Side-chain substitutions in a minibinder against an Hpt domain

The binder covers a mostly helical surface of an Hpt domain-containing protein from Maridesulfovibrio sp., where hydrophobic side chains lie among small polar and acidic ones. All structures and statements about binding here come from computation, not experiment.

Target sequence: MPVFSRIKVTVEPEIYELVPVFMESLSSELAIMANCAEDRDYELMREMLHSSKGAALTFGFTVYAAELEVLHQHTLDRAEDEIRIVLIKLRKLLDNCVFIPAS

Starting binder, 81 residues: MKERLEYLKEKGEEFEELYKKVKPTEKEKAFYGQFSEYFNAFLEFIERKDAPSDHLEKLVEDLEDDLEDIEEFLKRVKKKQ

In silico complex, binder last:
Amino acid sequence: MPVFSRIKVTVEPEIYELVPVFMESLSSELAIMANCAEDRDYELMREMLHSSKGAALTFGFTVYAAELEVLHQHTLDRAEDEIRIVLIKLRKLLDNCVFIPAS
Amino acid sequence: MKERLEYLKEKGEEFEELYKKVKPTEKEKAFYGQFSEYFNAFLEFIERKDAPSDHLEKLVEDLEDDLEDIEEFLKRVKKKQ
Repeated sequence: MPVFSRIKVTVEPEIYELVPVFMESLSSELAIMANCAEDRDYELMREMLHSSKGAALTFGFTVYAAELEVLHQHTLDRAEDEIRIVLIKLRKLLDNCVFIPAS
Repeated sequence: MKERLEYLKEKGEEFEELYKKVKPTEKEKAFYGQFSEYFNAFLEFIERKDAPSDHLEKLVEDLEDDLEDIEEFLKRVKKKQ
């Protein structure tokens, strides 16, 4: 059986129940941000990534929050190619993470 | 915490009423719809808890910050009309 590369994210047990809602939120927001990038609607993107970053930090998904900060800077620079690259990285992070409740 | 939760509920209802008066694009509809589902799910979760904790306080702070973002969003959408 091949070894799957998964990003383990430790989350506080008290809020673990919300992980499905949180993850659905990130996935939906990422899809909307991708549409915004196609239209160069960077203002709406920045509103969404601000909210996504806060939630990601609360749930311990720090690698995702760090990429959101990179994305934020690229939207300020209007760096279209770099934006697309980070959006792909964000999707891969979402697709390859697993949330583990802390002991 | 009870007072902060009541504030969140009141502002959420206020923003729903404001949202009914704007004409958002499809992307703006999707954004607000996702916010609304997220906000209500988290608020209902927090209301079910018996006692405050540092983590519940952080969720409340996140929702309060989200409301500030939504207020600015609604002002921008309204201004475009």

Substitutions are always in the binder, whose second and third helices face the target. Each design is made from, and compared with, the best design so far.

1. Glutamate 28 changes to phenylalanine, serine 53 to alanine, leucine 59 to glutamine and phenylalanine 73 to proline. The originals graze target Leu44, hydrogen-bond to Glu14, touch Ile15, and rest on Leu44 and Glu47, respectively. The modelled interaction gets much weaker. The binder docks differently, with Gln59 against target Ser28 and Ala31. Proline within a helix and lost hydrophobic contact are both plausible causes.

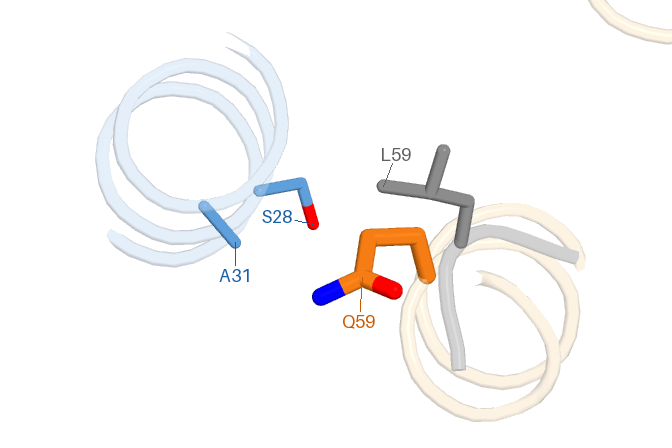
Leucine 59 to glutamine near target Ser28 and Ala31, with the old binder overlaid on the new placement (old side chain gray, new orange, target residues blue). In every panel, a dashed line is a polar contact in that particular model; the text follows the consensus of the predictions, so the two can differ.

2. Lysine 27 becomes asparagine, phenylalanine 42 alanine, histidine 55 phenylalanine and valine 60 isoleucine. Lys27 meets target Asn35 and Cys36 and pairs with Asp39; Phe42 covers target Leu18, Val21 and Phe59; His55 hydrogen-bonds to target Glu12; Val60 has no stable contact. This design ranks higher, and all four substitutions are kept. Asn27 hydrogen-bonds to target Asp39, Phe55 lies against target Glu12 and Glu14, and Ala42 only brushes target Leu18. Broader packing at 55 may help, but no substitution is tested alone.

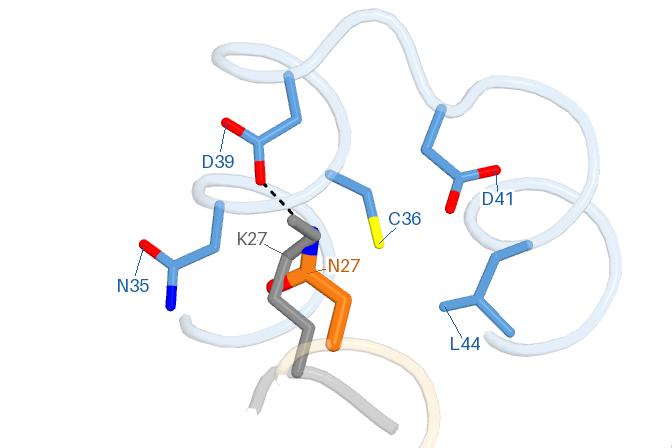
Lysine 27 to asparagine, with target Asn35, Cys36 and Asp39.

3. Glutamate 28, against target Leu44, becomes lysine, and phenylalanine 31, against target Leu44, Glu47 and Met48, becomes tyrosine. The pair is predicted to be very harmful. Lys28 still touches target Leu44, but Tyr31 exchanges it for Ile32. A hydroxyl may suit this hydrophobic patch poorly, though the charge reversal could also contribute.

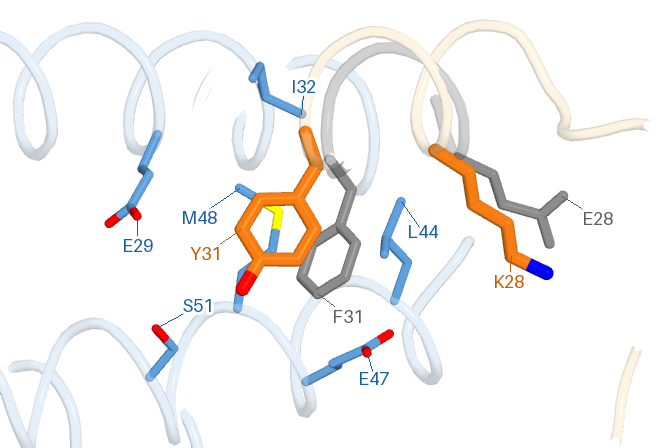
Phenylalanine 31 to tyrosine and glutamate 28 to lysine, with target Ile32, Leu44 and Met48.

4. Alanine 30, which touches target Ile32, changes to tyrosine, and tyrosine 38, which touches target Ser25, to serine. The design ranks far lower, and no reliable complex is predicted. Crowding at 30 or a gap at 38 could be responsible.

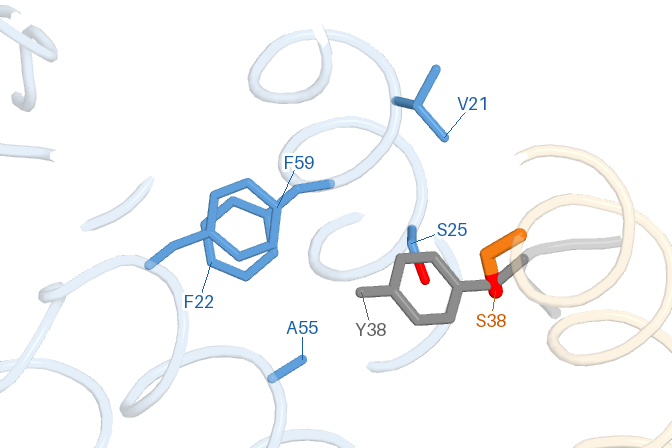
Tyrosine 38 to serine, overlaid on the earlier complex, with target Val21, Phe22 and Ser25.

5. Asparagine 27 goes to alanine and phenylalanine 55 to glutamine. The former contacts target Cys36 and Asp39, the latter target Glu12 and Glu14. The modelled interaction gets weaker. Gln55 keeps the same neighbours, while Ala27 only skims target Leu44. Losing the hydrogen bond to target Asp39, the aromatic surface, or both probably accounts for this.

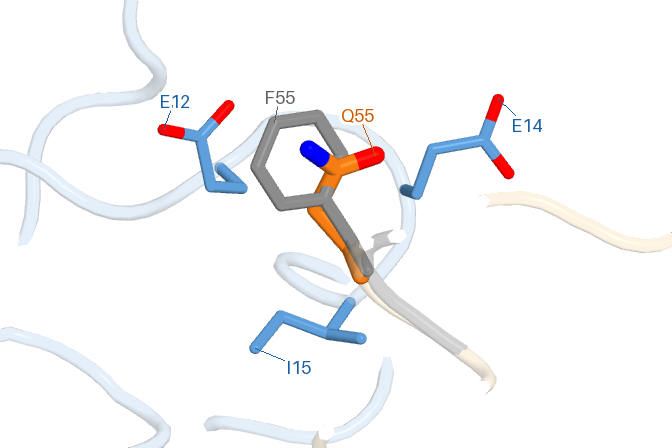
Phenylalanine 55 to glutamine, with target Glu12, Glu14 and Ile15.

6. Phenylalanine 45, lying on target Ile15, Glu17 and Leu18, becomes histidine; leucine 59, now on target Leu18 and Thr58, becomes phenylalanine. The modelled interaction gets stronger, and both are carried forward. His45 hydrogen-bonds to the backbone of target Glu14 and still touches Glu17 and Leu18, while binder Phe59 adds target Ile15 to its contacts. The larger ring seems to take over hydrophobic packing as histidine supplies a polar contact.

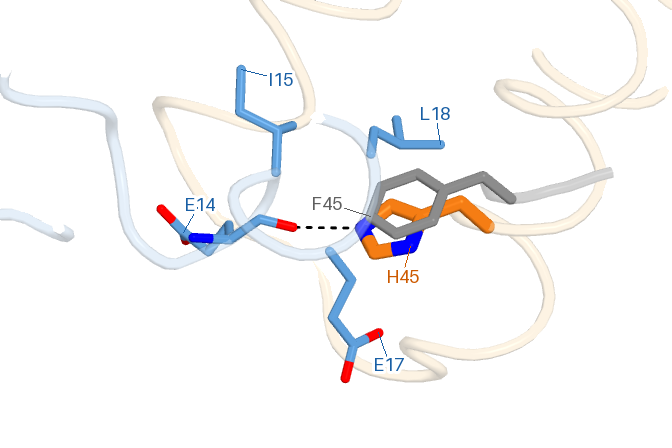
Phenylalanine 45 to histidine, with target Glu14, Ile15, Glu17 and Leu18.

7. Phenylalanine 35 changes to glutamine and loop alanine 51 to serine; neither has a lasting target contact. Together they are predicted to be harmless, without gain, and are not retained. Gln35 hydrogen-bonds to target Ser51, but Phe31 loses contact with that residue, perhaps offsetting the benefit.

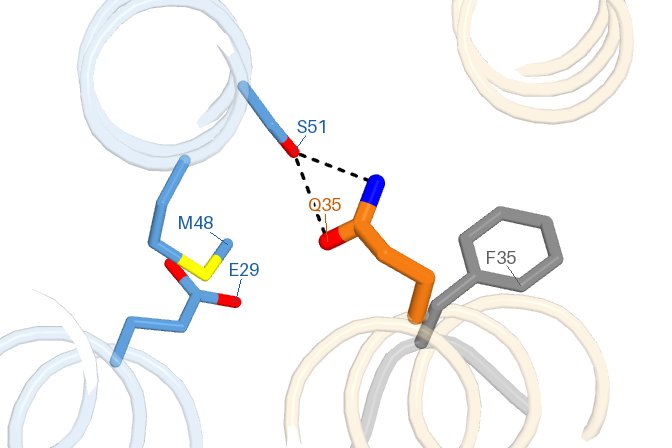
Phenylalanine 35 to glutamine, with target Glu29, Met48 and Ser51.

8. Glutamate 28 becomes arginine, phenylalanine 31 histidine, glutamine 34 leucine and phenylalanine 59 tyrosine. In order, the originals sit by target Asp41 and Leu44; Leu44, Met48 and Ser51; Ser25 and Ser28; and Ile15, Leu18 and Thr58. The design ranks far lower, with no dependable placement. More polar rings on both hydrophobic patches may outweigh any relief of repulsion from target Asp41.

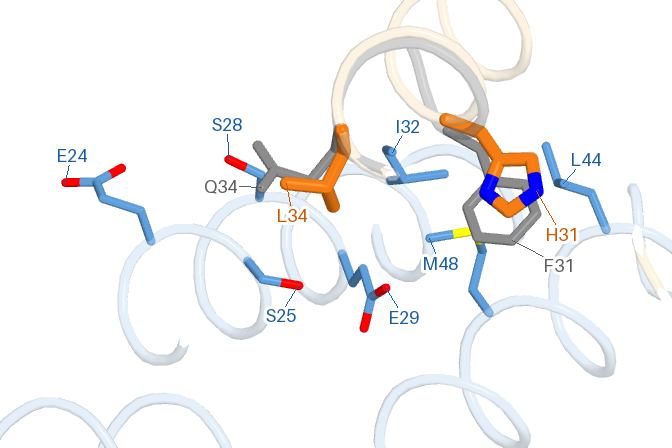
Phenylalanine 31 to histidine and glutamine 34 to leucine, with target Ser25, Ser28, Leu44 and Met48.

9. Phenylalanine 31, on target Leu44, Met48 and Ser51, goes to methionine, and histidine 45, bonded to the target Glu14 backbone, returns to phenylalanine. The modelled interaction gets much weaker. Met31 touches target Glu47 and Met48 but leaves Leu44, and Phe45 cannot make the hydrogen bond. Since earlier leading designs carry Phe45, the missing ring at 31 is the likelier cause.

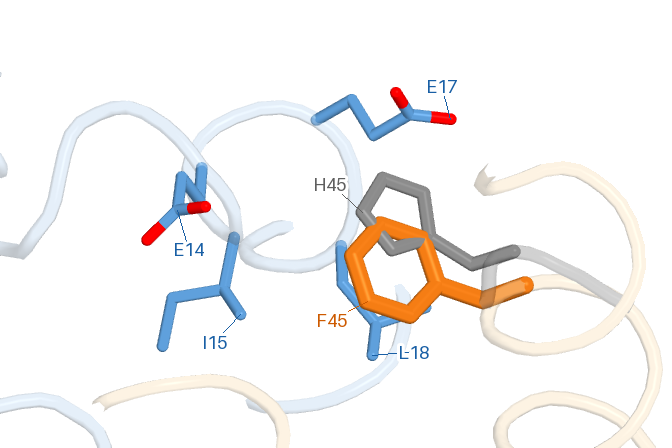
Histidine 45 to phenylalanine, with target Glu14, Ile15, Glu17 and Leu18.

10. Glutamine 34, against target Ser25 and Ser28, shortens to asparagine; tyrosine 38, against target Phe22, Ser25 and Phe59, becomes phenylalanine. The ranking is essentially unchanged, and neither is kept. Asn34 hydrogen-bonds to target Ser25 and Glu29, and Phe38 touches target Val21, Phe22 and Phe59. The ring at 38 appears to matter more than its hydroxyl.

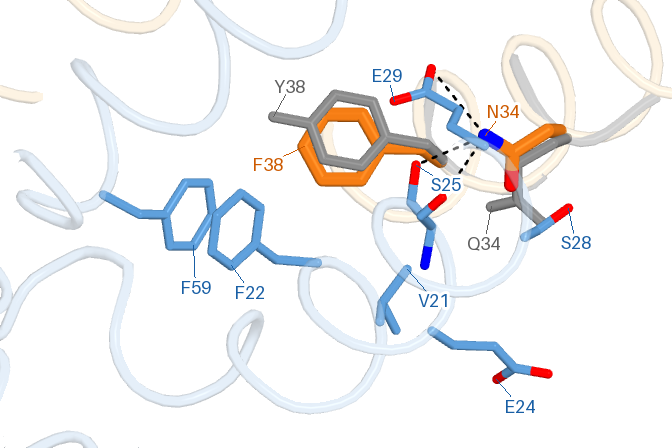
Glutamine 34 to asparagine and tyrosine 38 to phenylalanine, with target Phe22, Ser25 and Glu29.

11. Glutamate 28 changes to tyrosine, phenylalanine 31 to methionine, glutamine 34 to serine and phenylalanine 55 to leucine. The first two touch target Leu44, the third Ser25 and Ser28, and the last Glu12, Glu14 and Ile15. The combination is predicted to be very harmful, leaving the binder's position uncertain. Removing rings at both ends of the interface may explain this.

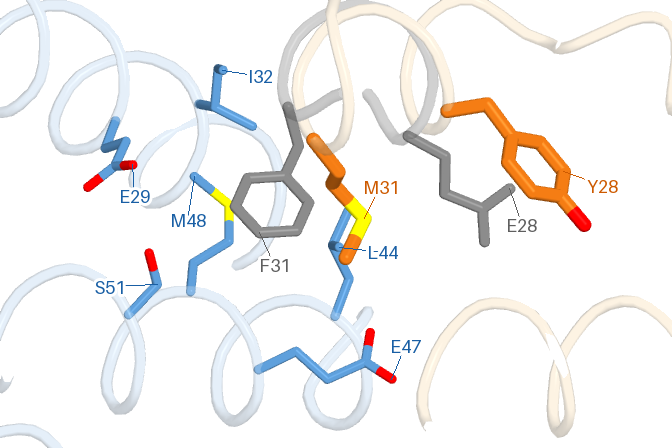
Phenylalanine 31 to methionine and glutamate 28 to tyrosine, overlaid on the earlier complex, with target Leu44 and Met48.

12. Tyrosine 38, beside target Phe22, Ser25 and Phe59, becomes phenylalanine, and phenylalanine 73, on target Leu44, becomes leucine. This design ranks lower. Phe38 keeps those contacts and adds target Val21, whereas Leu73 trades target Leu44 for Glu47. As design 10 tolerates Phe38, the smaller side chain at 73 is the main suspect.

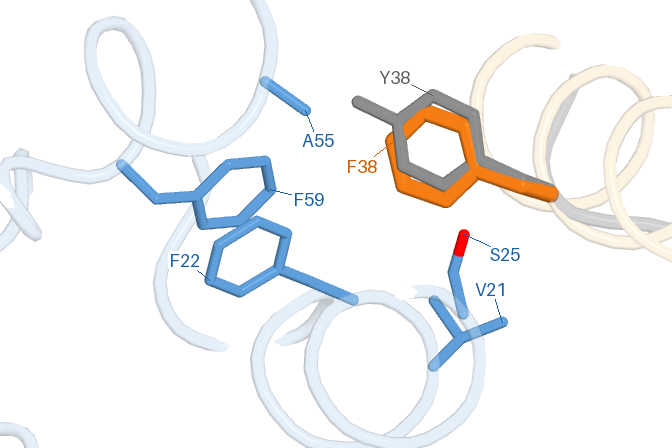
Tyrosine 38 to phenylalanine, with target Val21, Phe22, Ser25 and Phe59.

13. Asparagine 27 goes to tryptophan, tyrosine 38 to threonine, histidine 45 to tyrosine and serine 53 to glycine. Asn27 hydrogen-bonds to target Asp39, His45 and Ser53 do so to target Glu14, and Tyr38 covers target Phe22 and Phe59. The modelled interaction gets much weaker, and no trustworthy arrangement emerges. As in design 4, removing the ring at 38 may contribute, here alongside altered hydrogen-bonding groups.

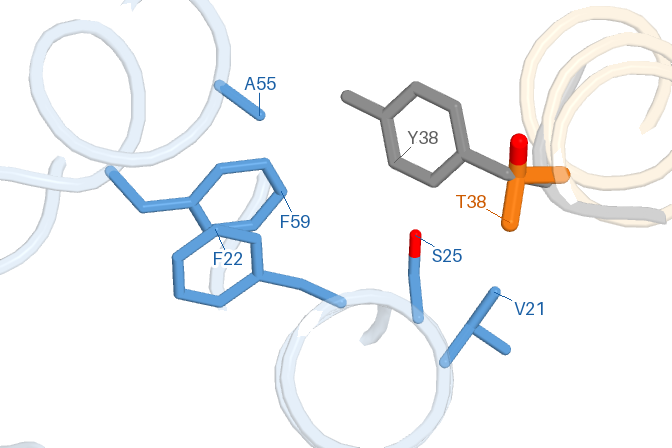
Tyrosine 38 to threonine, overlaid on the earlier complex, with target Phe22, Ser25 and Phe59.

14. Glutamine 34, by target Ser25 and Ser28, becomes asparagine; histidine 45, by target Glu14, Glu17 and Leu18, becomes leucine. The pair is predicted to be harmless but no better, and is set aside. Asn34 again bonds to target Ser25 and Glu29, while Leu45 retains target Glu17 and Leu18. The backbone hydrogen bond at 45 therefore seems dispensable, unless Asn34 compensates.

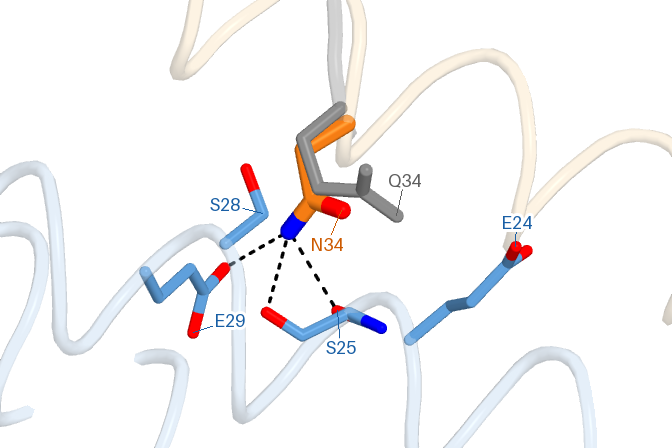
Glutamine 34 to asparagine, with target Ser25, Ser28 and Glu29.

15. Asparagine 27 changes to serine, alanine 41 to glutamate, serine 53 to proline and phenylalanine 73 to isoleucine. The originals contact target Ile32, Cys36 and Asp39; Val21; Glu14; and Leu44, respectively. The design ranks far lower and has no convincing docked structure. A charge against target Val21 is one possible cause among several.

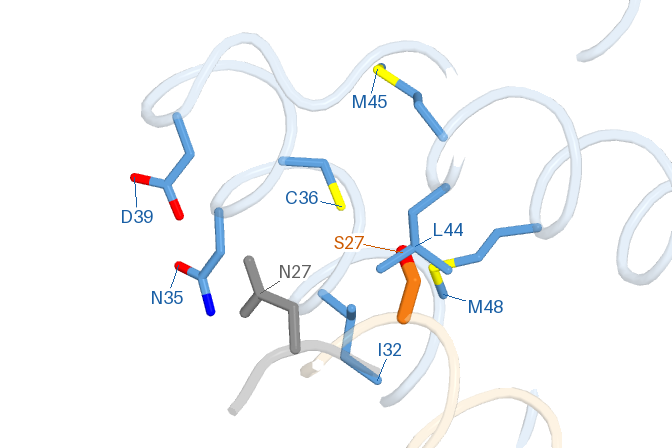
Asparagine 27 to serine, overlaid on the earlier complex, with target Ile32, Cys36 and Asp39.

16. Lysine 21, without a stable target contact, becomes glutamate; phenylalanine 31, on target Leu44 and Met48, methionine; tyrosine 38, on target Phe22 and Phe59, phenylalanine; and histidine 45, bonded to target Glu14, phenylalanine. The modelled interaction gets much weaker. Met31 reaches target Leu44, Glu47 and Met48, and both new rings stay in contact, so the contacts alone explain little. The result echoes design 9, which shares Met31 and Phe45.

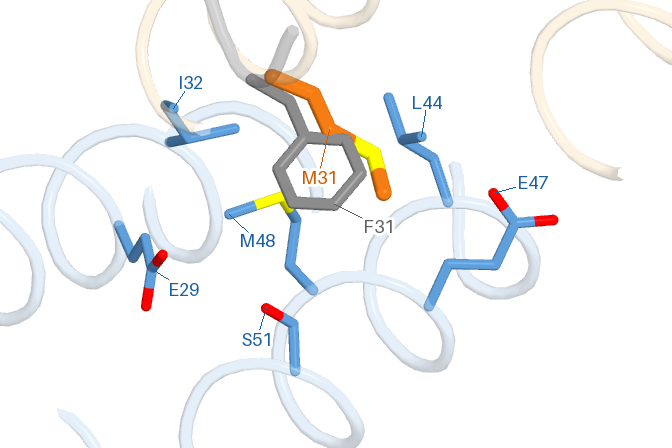
Phenylalanine 31 to methionine, with target Leu44, Glu47 and Met48.

Design 6 is the best overall, ranking far higher than the start with a confidently predicted interface. It carries Asn27, Ala42, His45, Phe55, Phe59 and Ile60.

Final binder: MKERLEYLKEKGEEFEELYKKVKPTENEKAFYGQFSEYFNAALEHIERKDAPSDFLEKFIEDLEDDLEDIEEFLKRVKKKQ

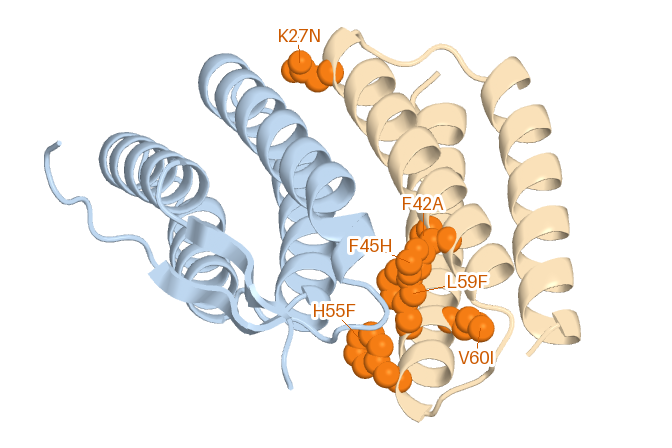
The final complex, with the target pale blue, the binder pale orange and side chains differing from the start as orange spheres.

The predictions favor aromatic side chains along this surface: Phe31 and Phe73 over target Leu44, the former also reaching Met48; tyrosine or phenylalanine at 38 over target Phe22 and Phe59; and binder Phe55 and Phe59 around target Ile15. Small alanines at 30 and 41 face target Ile32 and Val21. Positions 34 and 45 are more permissive, accepting glutamine or asparagine and histidine or leucine, respectively.

Polar residues complete the modelled interface: Asn27 bonds to target Asp39, Ser53 to target Glu14, Asp62 to target Thr58 and Asp69 to target His50, while Arg76 pairs with target Glu43 and Glu47. The predictions argue against replacing Phe31, shrinking 38 or 73, placing polar groups at 59, or putting proline in a binding helix, although each inference rests on substitutions made in combination.